Interviewer: The target is NAD kinase from Syntrophomonas wolfei subsp. wolfei: MKIILVNNRFKENTEKKAQEIAGQLSALNVEVIIDNGLDEPYAGTVDFIMVLGGDGTMLRAARRYGQRAIPVLGVNMGTVGFLSNIEINELAEYLPLILREEYSLEARMMLEVAVFQQQSLLTRVFCLNELLLRSNSPRMLSFALEISGQKLEPYRGDGLIVSTTTGSTAYSLSAGGPIADPQLDAFIVTPVASHIINKRPLVVSPEREISLHLLEEREAIIGIDGQIKMDFGAENRVLIKRAPHPLLMVNLKAKPFFTSIDRSLQRQ

The starting binder is an antibody Fv, numbered sequentially along each chain: VH: QVQLVESGGGVVQPGRSLRLSCTASGFTFSNYGVHWVRQAPGKGLEWVAAISYEGSNKYYAESVKGRFTISRDNSKNILFLQMDSLRLEDTAVYYCAKDHLWFGRSSYGMDVWGQGTLVTFSS VL: DIQMTQSPSSVSASVGDRVTITCRASQGISSWLAWYQQKPGKAPKLLIYAARSLQSGVPSRFSGSGSGSDFTLTISSLQPEDFATYYCQQANSYPLTFGGGTKVEHK

Structure prediction before any mutation:
């Protein structure tokens, strides 16, 4: 059995704990690859991914490995979040179940984001929470949103968020979007400081194709999961679809989403 | 240089057929929707037909529906207009034009036009 | 079909004049309107798309405004090369339709 152990290199307690857990797994004849974010993603075959940390570490793991259909377990290291399943002090209790593959999987929709410069594909990335388009100057943006070829009235304001249901509790929520059940597949399209009164958040079928482009020359950026940024201008277009594969989140312990919303949101 | 060049116009008899061609160069033809627009001598512009960038969606003005067929060959960068059952009111200069938005499924305006090809009738 | 009513049909103007052309749609078209300039014997040239967005290479004396059903093209200070016919065109839905045109001619 081969496992990737993902941690955050900038948190000393997670690095020490990652080494301890790797030692315990090695003693059980489990091969461990540590991904602390410094190197390229491990390209070889693995059976399981264990994420040590909060939601940010899970977002990185999802971008690196989420399209590979590998089970991913979130292990909380003391920070309250939405994406962990068990606590670090519970890992020893659940480890036998992990090794025997006695757990369930919850599929979480991801976005596929393709950014073009003119007609050329500039990059393609996958994300778990959201794409943010925002102004990079004091001036408002004027931009077009298409949903499966249907043009909406042009947007004017600071930007737009296209999120998954998992991302509904992240930046989309702060911009006025709804909290969505993460078991649903949907896009949530949330305006950011819209100058147009009738622009409401939209909940959109995951089968739709979403396109964004600027209608005037402005300095803008695209943000991905709050962790990747790229410049965006009038010669760019972004195309957003449901990713080919969902993130497969491991469920060892029941975690009631709705009864824990208030505690989880304090963390934001 | 971005260019569209029409051909196939000429003098025909009413009720006959004619096929117009438009050859594109200097841009990736298969990324754009394209249109036919006509203009009768001394008159205004009339949109005739459009075809999506991949060729799957075709649209026609009511005045030509059932008589004209738009098509494209993306491997050769050619747009076609097959005009059947021609009438005297079809007399015009026919332009091909490229849509402004690449990979769009709707129109944002026509930013590049050909020089036009004239279709007229013998008495 | 969405009908586009353009007025006036012609304007006599002098160099330096402010020229205003209006276009009305028979139903709401949001901001999906384009403006074209055409000189005799030549193909149309796109000036403005999405009601107010200036096409690359078009002088800043041209501007567009309006939304819904009523739209305006303005030439702030007419130049000699601006004597031409101007067309609006809705791009909201197929079939696309043009206005009847406005000829701007030398007084």
């Amino acid at each position: 059995m081969k496992i990737i152990l993902v941690n955050n290199r900038f948190k000393e307690n997670t690095e020490k704990k990652a080494q301890e857990i790797a030692g315990q797994l090695s003693a059980l004849n489990v091969e461990v690859i540590i991904d602390n974010g410094l190197d390229e993603p491990y390209a070889g075959t693995v059976d399981f991914i264990m994420v040590l940390g909060g939601d940010g570490t899970m977002l990185r793991a999802a971008r690196r490995y989420g399209q590979r259909a590998i089970p991913v377990l979130g292990v909380n290291m003391g920070t309250v979040g939405f994406l962990s399943n068990i606590e670090i002090n519970e890992l020893a209790e659940y480890l036998p179940l992990i090794l025997r593959e006695e757990y369930s999987l919850e599929a979480r929709m991801m976005l596929e984001v393709a950014v073009f410069q003119q007609q050329s594909l500039l990059t393609r990335v996958f994300c778990l929470n959201e794409l943010l388009l925002r102004s990079n100057s004091p001036r408002m943006l004027s931009f077009a949103l298409e949903i499966s070829g249907q043009k909406l009235e042009p947007y004017r304001g600071d930007g737009l968020i296209v999120s998954t249901t998992t991302g509904s509790t992240a930046y989309s929520l702060s911009a006025g979007g709804p909290i969505a059940d993460p078991q649903l597949d949907a896009f949530i399209v949330t305006p950011v400081a819209s100058h147009i009164i009738n622009k409401r958040p939209l909940v959109v079928s995951p089968e739709r194709e979403i396109s964004l482009h600027l209608l005037e020359e402005r300095e803008a950026i695209i943000g991905i999961d709050g962790q990747i940024k790229m410049d965006f201008g009038a010669e760019n277009r972004v195309l957003i679809k449901r990713a080919p594969h969902p993130l497969l989140m491991v469920n060892l312990k029941a975690k009631p989403f709705f009864t824990s919303i208030d505690r989880s949101l304090q963390r934001q | 240089q971005v260019q569209l060049v029409e051909s196939g116009g000429g003098v025909v008899q009413p009720g006959r057929s004619l096929r117009l061609s438009c050859t594109a160069s200097g841009f990736t033809f298969s990324n754009y929707g394209v249109h036919w627009v006509r203009q009768a001598p001394g008159k205004g512009l009339e949109w005739v037909a459009a075809i999506s960038y991949e060729g799957s969606n075709k649209y026609y003005a009511e005045s030509v529906k059932g008589r004209f067929t738009i098509s494209r060959d993306n491997s050769k960068n050619i747009l076609f207009l097959q005009m059947d059952s021609l009438r005297l009111e079809d007399t015009a200069v026919y332009y091909c034009a490229k849509d402004h938005l690449w990979f769009g499924r709707s129109s944002y305006g026509m930013d590049v036009w050909g020089q036009g090809t004239l279709v007229t009738f013998s008495s | 079909d969405i009908q586009m009513t353009q007025s006036p049909s012609s304007v006599s103007a002098s160099v330096g004049d402010r020229v205003t052309i209006t276009c009305r749609a028979s139903q709401g078209i949001s901001s999906w309107l384009a403006w074209y300039q055409q000189k005799p014997g030549k193909a149309p040239k796109l000036l403005i798309y999405a009601a107010r967005s200036l096409q690359s290479g078009v002088p800043s004396r041209f501007s567009g405004s309006g939304s819904g059903s009523d739209f305006t093209l303005t030439i702030s200070s007419l130049q000699p090369e601006d004597f031409a016919t101007y067309y609006c065109q809705q791009a909201n839905s197929y079939p696309l339709t043009f206005g009847g045109g406005t000829k701007v001619e030398h007084k």

How does it sit on the target?

Designer: The prediction finds no reliable placement for it. All the structures and binding changes here are computed by a model, not measured. We'll call the best design so far the template.

Interviewer: What is the expected affinity change for heavy-chain T28Y?

Designer: None to speak of. A large aromatic replaces a small polar side chain in CDR-H1, but the antibody still has no settled position. The template stays.

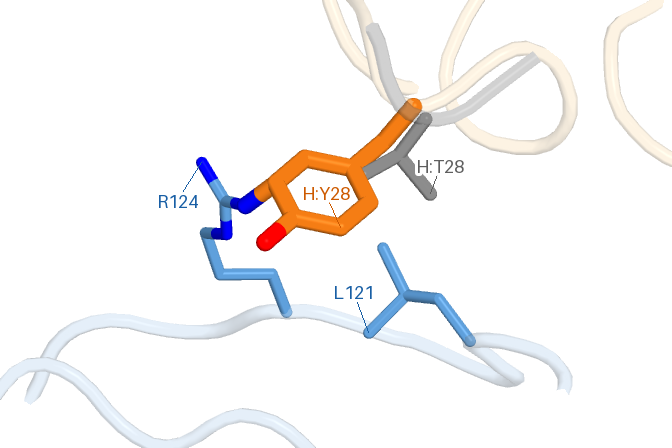
Heavy-chain T28Y, with the old binder overlaid on the new pose, the old side chain gray, the new one orange, and target L121 and R124 blue. Dashes in these pictures mark polar contacts in a single prediction; the text goes by what most predictions agree on, which may be fewer bonds.

Interviewer: Does heavy-chain Y32H leave affinity where it is?

Designer: Yes, predicted binding is just as poor. Histidine gives CDR-H1 a smaller, more polar ring, but neither version docks convincingly, so Y32 remains.

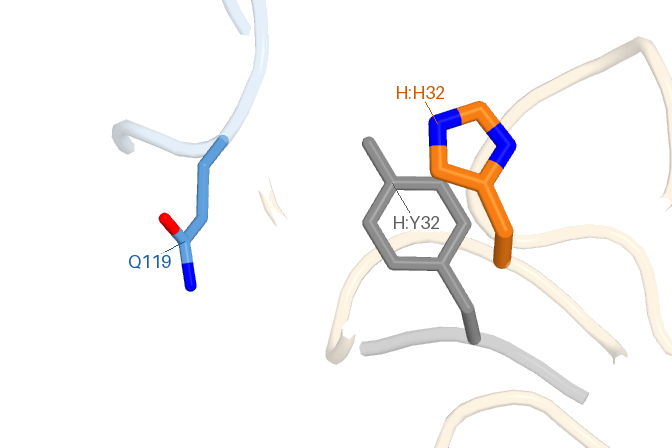
Heavy-chain Y32H beside target Q119.

Interviewer: Might light-chain S31T be expected to bind more poorly?

Designer: No, it should be similarly poor. An extra methyl group in CDR-L1 leaves the placement unresolved, and the edit is dropped.

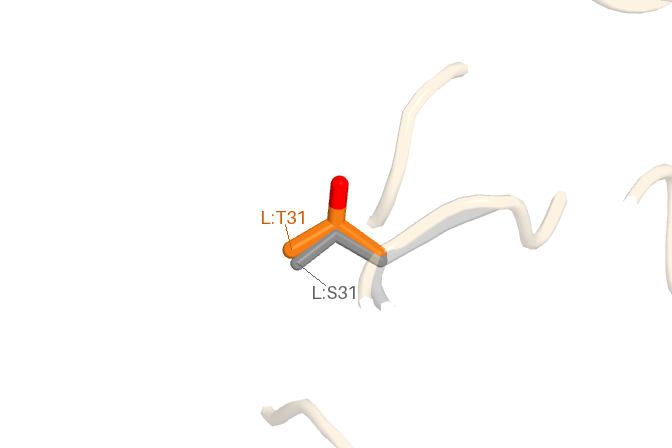
Light-chain S31T, with the old binder overlaid on the new pose and no target residue near enough to draw.

Interviewer: Does heavy-chain L101F do anything to binding at all?

Designer: Yes, it strengthens predicted binding, and this variant becomes the template. Phenylalanine gives CDR-H3 a broader hydrophobic surface, but the docking is still too uncertain for contacts to explain the gain.

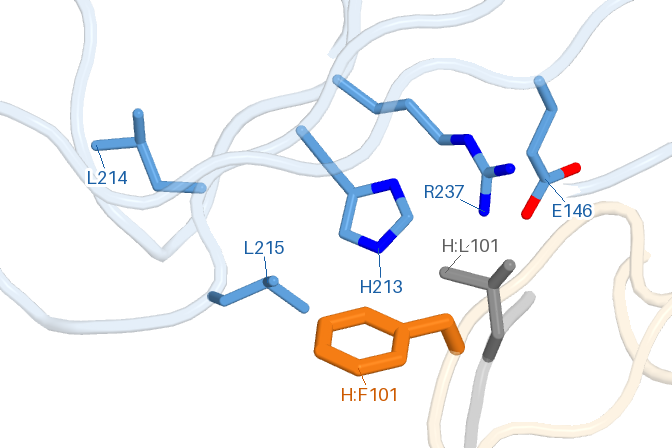
Heavy-chain L101F among target E146, H213, L215 and R237.

Interviewer: Do heavy-chain F101L, F103M and G104S, together with light-chain S53T, push affinity up or down?

Designer: Far up, in the prediction, and the antibody now has a defined position. In CDR-H3, the restored L101 rests against target H213 and R237. Heavy-chain M103 lies against target F116 while its backbone hydrogen-bonds to target R237. Heavy-chain S104, with a hydroxyl that glycine lacks, hydrogen-bonds to target E146. In CDR-L2, T53 bonds to the backbone of target L215.

This mix plausibly suits strands that expose both aromatic and charged groups, though no single edit can take the credit here. All four go into the template.

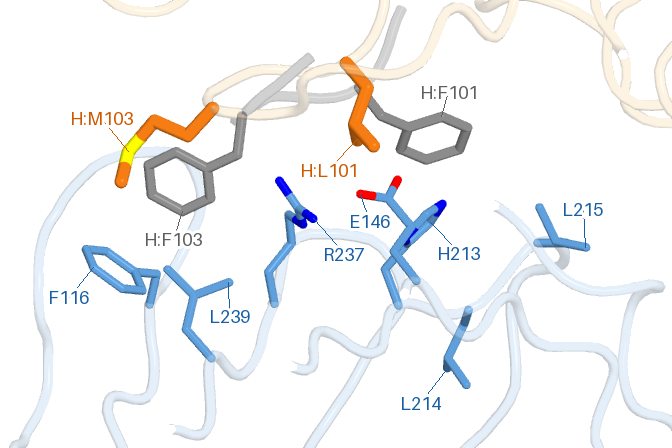
Heavy-chain F103M and F101L near target F116, E146, H213 and R237.

Interviewer: Does heavy-chain Y32F retain, exceed or fall short of the template's binding?

Designer: It is predicted to retain it. The ring stays against target Q119 but loses its hydrogen bond there, and heavy-chain W102 loses contact with target F116. The hydroxyl seems dispensable, but without a gain the template is unchanged.

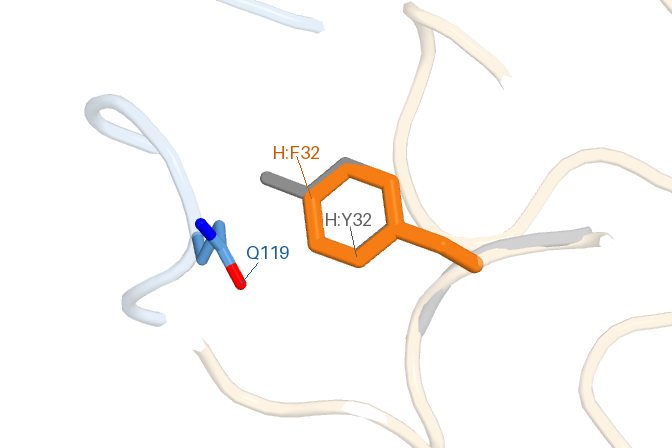
Heavy-chain Y32F beside target Q119.

Interviewer: What change is expected from heavy-chain M103F with light-chain T53S?

Designer: Probably a decrease in predicted affinity. Light-chain S53 keeps the bond to target L215, but heavy-chain F103 only grazes target F116 and R237, without methionine's packing or backbone bond. The antibody shifts: target Q119 loses its hydrogen bond with heavy-chain N31 and its packing with heavy-chain Y32, and heavy-chain W102 leaves target F116.

Neither edit is kept. Still, this variant differs from the start only by heavy-chain G104S and has a defined position, which suggests that serine helps seat the loop.

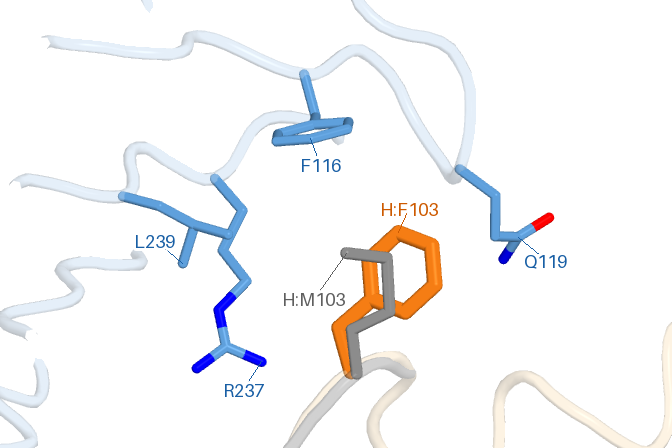
Heavy-chain M103F near target F116, Q119, R237 and L239.

Interviewer: Does heavy-chain W102Q leave affinity intact?

Designer: No, predicted affinity drops sharply. This CDR-H3 tryptophan lies against target F116, Q118, Q119 and R237, with its backbone bonded to R237. With glutamine, the model cannot place the antibody reliably. A flexible amide presumably cannot replace that broad, flat surface, so W102 stays.

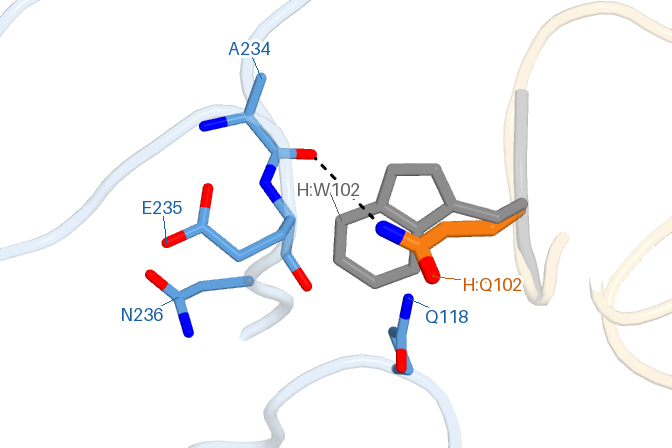
Heavy-chain W102Q, with the old binder overlaid on the new pose, near target Q118, A234, E235 and N236.

Interviewer: Might heavy-chain W102Y bind more poorly than the template?

Designer: Yes, much poorer binding is expected. Tryptophan's contacts again give way to an uncertain placement. Tyrosine is aromatic but smaller, and apparently insufficient in this setting. The template stands.

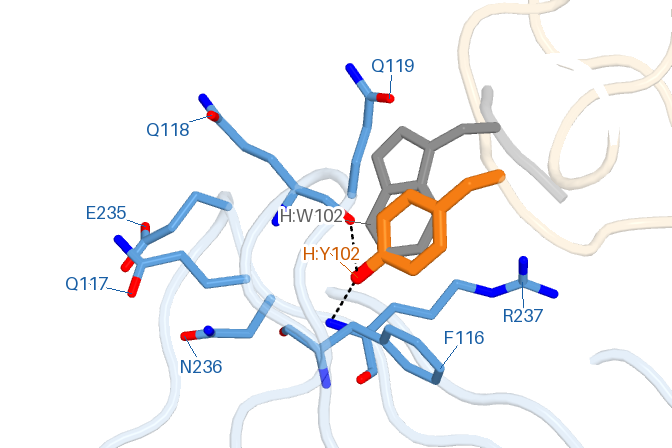
Heavy-chain W102Y near target F116, Q118, Q119 and R237.

Interviewer: Does combining heavy-chain W102Y and M103F do anything to binding?

Designer: Not really, the pair is predicted to be neutral. Heavy-chain Y102 keeps tryptophan's contacts and adds hydrogen bonds to the backbone of target Q118 and R237. Heavy-chain F103 meets target F116 and R237 as methionine does. Heavy-chain N31 trades its bond to target Q119 for packing, heavy-chain Y32 stops packing there, and light-chain R52 is no longer near the like-charged target R156.

The template stays, but these neighbors appear coupled: a ring at 103 may compensate for a smaller ring at 102.

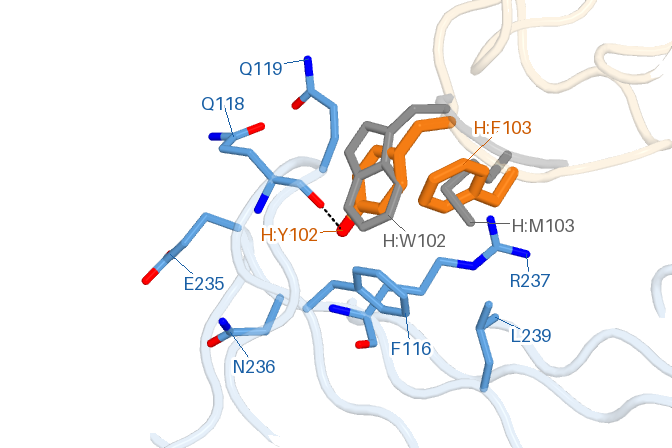
Heavy-chain W102Y and M103F near target F116, Q118, Q119 and R237.

Interviewer: Which way do heavy-chain Y32F and L101I together push affinity?

Designer: Up, the model predicts, and both enter the template. Heavy-chain F32 rests on target Q119 without a hydrogen bond. Heavy-chain I101 touches target H213 but, unlike leucine, not R237, and heavy-chain W102 loses target Q118.

Those losses don't explain a gain. Since Y32F alone is neutral, the likely source is isoleucine, by itself or with F32. Its branching near the backbone might steady the loop.

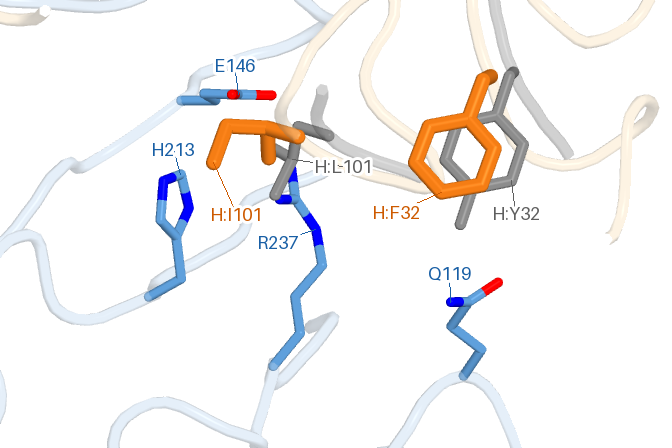
Heavy-chain L101I and Y32F with target Q119, E146, H213 and R237.

Interviewer: Does a variant with heavy-chain V34M and I101L match, exceed or fall short of this template?

Designer: It falls short in predicted binding and is set aside. Position 34, in CDR-H1, has no lasting target contact either way. Leucine meets target R237 instead of H213. Heavy-chain W102 and M103 both lose target F116, and heavy-chain R105 loses its salt bridge to target E209. New contacts from heavy-chain W102 to target Q118, and heavy-chain S106 to target G149, apparently don't compensate. This fits a preference for isoleucine, though V34M may contribute.

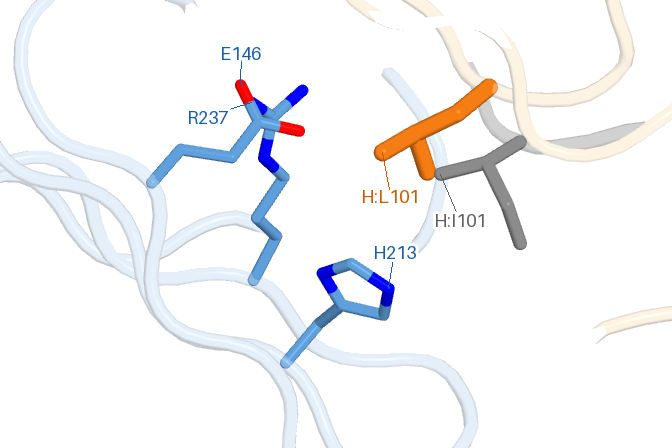
Heavy-chain I101L near target E146, H213 and R237.

Interviewer: What affinity change should heavy-chain M103E with light-chain S31Y bring?

Designer: A large predicted decrease. In the template, heavy-chain M103 touches target F116 and light-chain S31 touches target P154, whereas the variant has no dependable placement. A charge beside phenylalanine could be costly, or tyrosine could crowd the proline. We can't separate the two, and neither is kept.

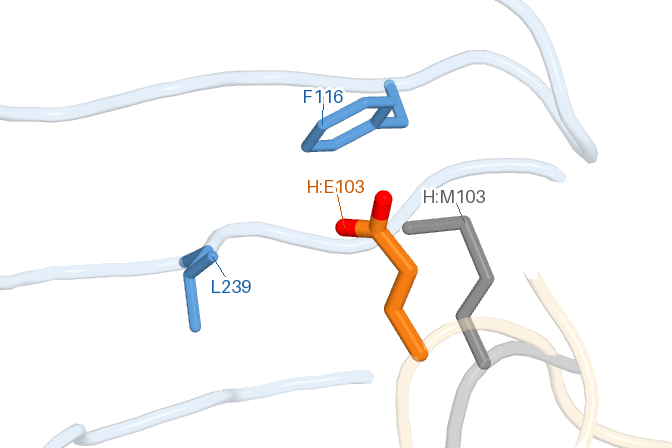
Heavy-chain M103E near target F116 and L239.

Interviewer: Do heavy-chain V34M, W102Y and M103F leave affinity intact?

Designer: Yes, computed affinity is about the same, so the template stays. Heavy-chain M34 again makes no steady contact. Heavy-chain Y102 keeps tryptophan's partners, adds target Q118, and bonds to the backbone of target E235 and R237. Heavy-chain F103 reaches target L239 as well as F116. Both residues' backbones bond to target R237, which heavy-chain I101 now touches too. The aromatic pair again looks like a workable alternative, though added contacts need not improve predicted binding.

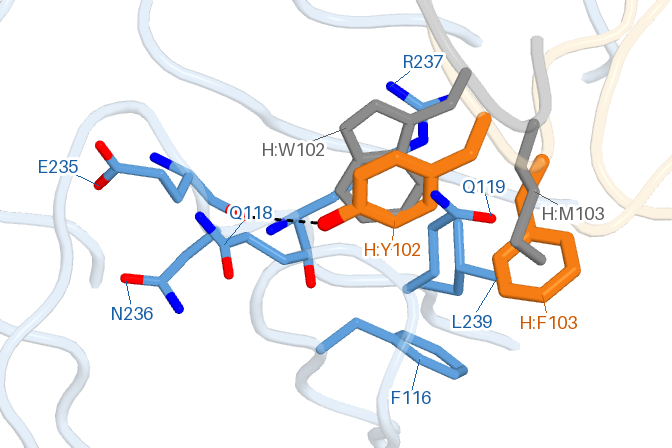
Heavy-chain W102Y and M103F near target F116, E235, R237 and L239.

Interviewer: Might heavy-chain S107W be expected to bind more poorly?

Designer: Yes, weaker binding is expected. This CDR-H3 position keeps its backbone bond to target K151, and heavy-chain S106 gains a bond to the backbone of target G149. But packing is lost between heavy-chain I101 and target H213, heavy-chain Y108 and target A144, and light-chain W32 and target L152. The bulky ring seems to unsettle the interface without adding contacts of its own, so serine stays.

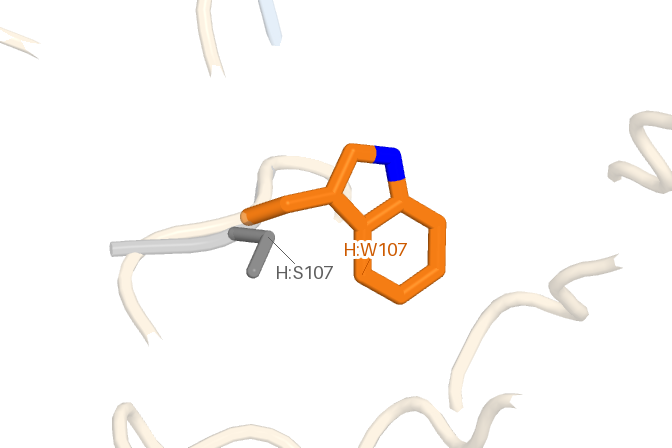
Heavy-chain S107W, with no target residue near enough to draw.

Interviewer: Which design comes out best overall?

Designer: The template carrying heavy-chain Y32F, L101I, F103M and G104S with light-chain S53T: VH: QVQLVESGGGVVQPGRSLRLSCTASGFTFSNFGVHWVRQAPGKGLEWVAAISYEGSNKYYAESVKGRFTISRDNSKNILFLQMDSLRLEDTAVYYCAKDHIWMSRSSYGMDVWGQGTLVTFSS VL: DIQMTQSPSSVSASVGDRVTITCRASQGISSWLAWYQQKPGKAPKLLIYAARTLQSGVPSRFSGSGSGSDFTLTISSLQPEDFATYYCQQANSYPLTFGGGTKVEHK

It is predicted to bind far better than the start, with moderate confidence in the interface.

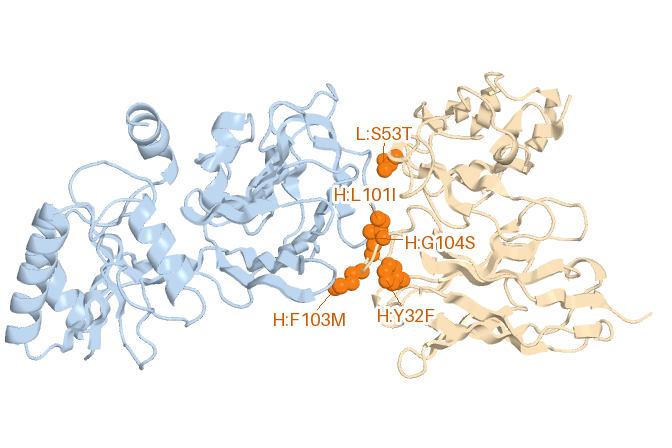
The whole final complex, with the target pale blue, the binder pale orange, and side chains that differ from the start as orange spheres.

Interviewer: So what does this target want from a binder?

Designer: The predictions favor a hydrophobic stretch of CDR-H3 against the target's strands: heavy-chain I101 on target H213, and heavy-chain W102 and M103 around target F116 and R237, with Y102 and F103 acceptable as a pair. Polar contacts follow, from heavy-chain S104 and Y108 to target E146, heavy-chain R105 to target E209, and heavy-chain S106 and S107 to target K151. On the flanks, heavy-chain N31 and the F32 ring meet target Q119, while light-chain W32 spreads across the target loop from K151 to P154.

They argue against shrinking heavy-chain W102 on its own, putting tryptophan at heavy-chain 107, or combining a negative charge at heavy-chain 103 with a large ring at light-chain 31.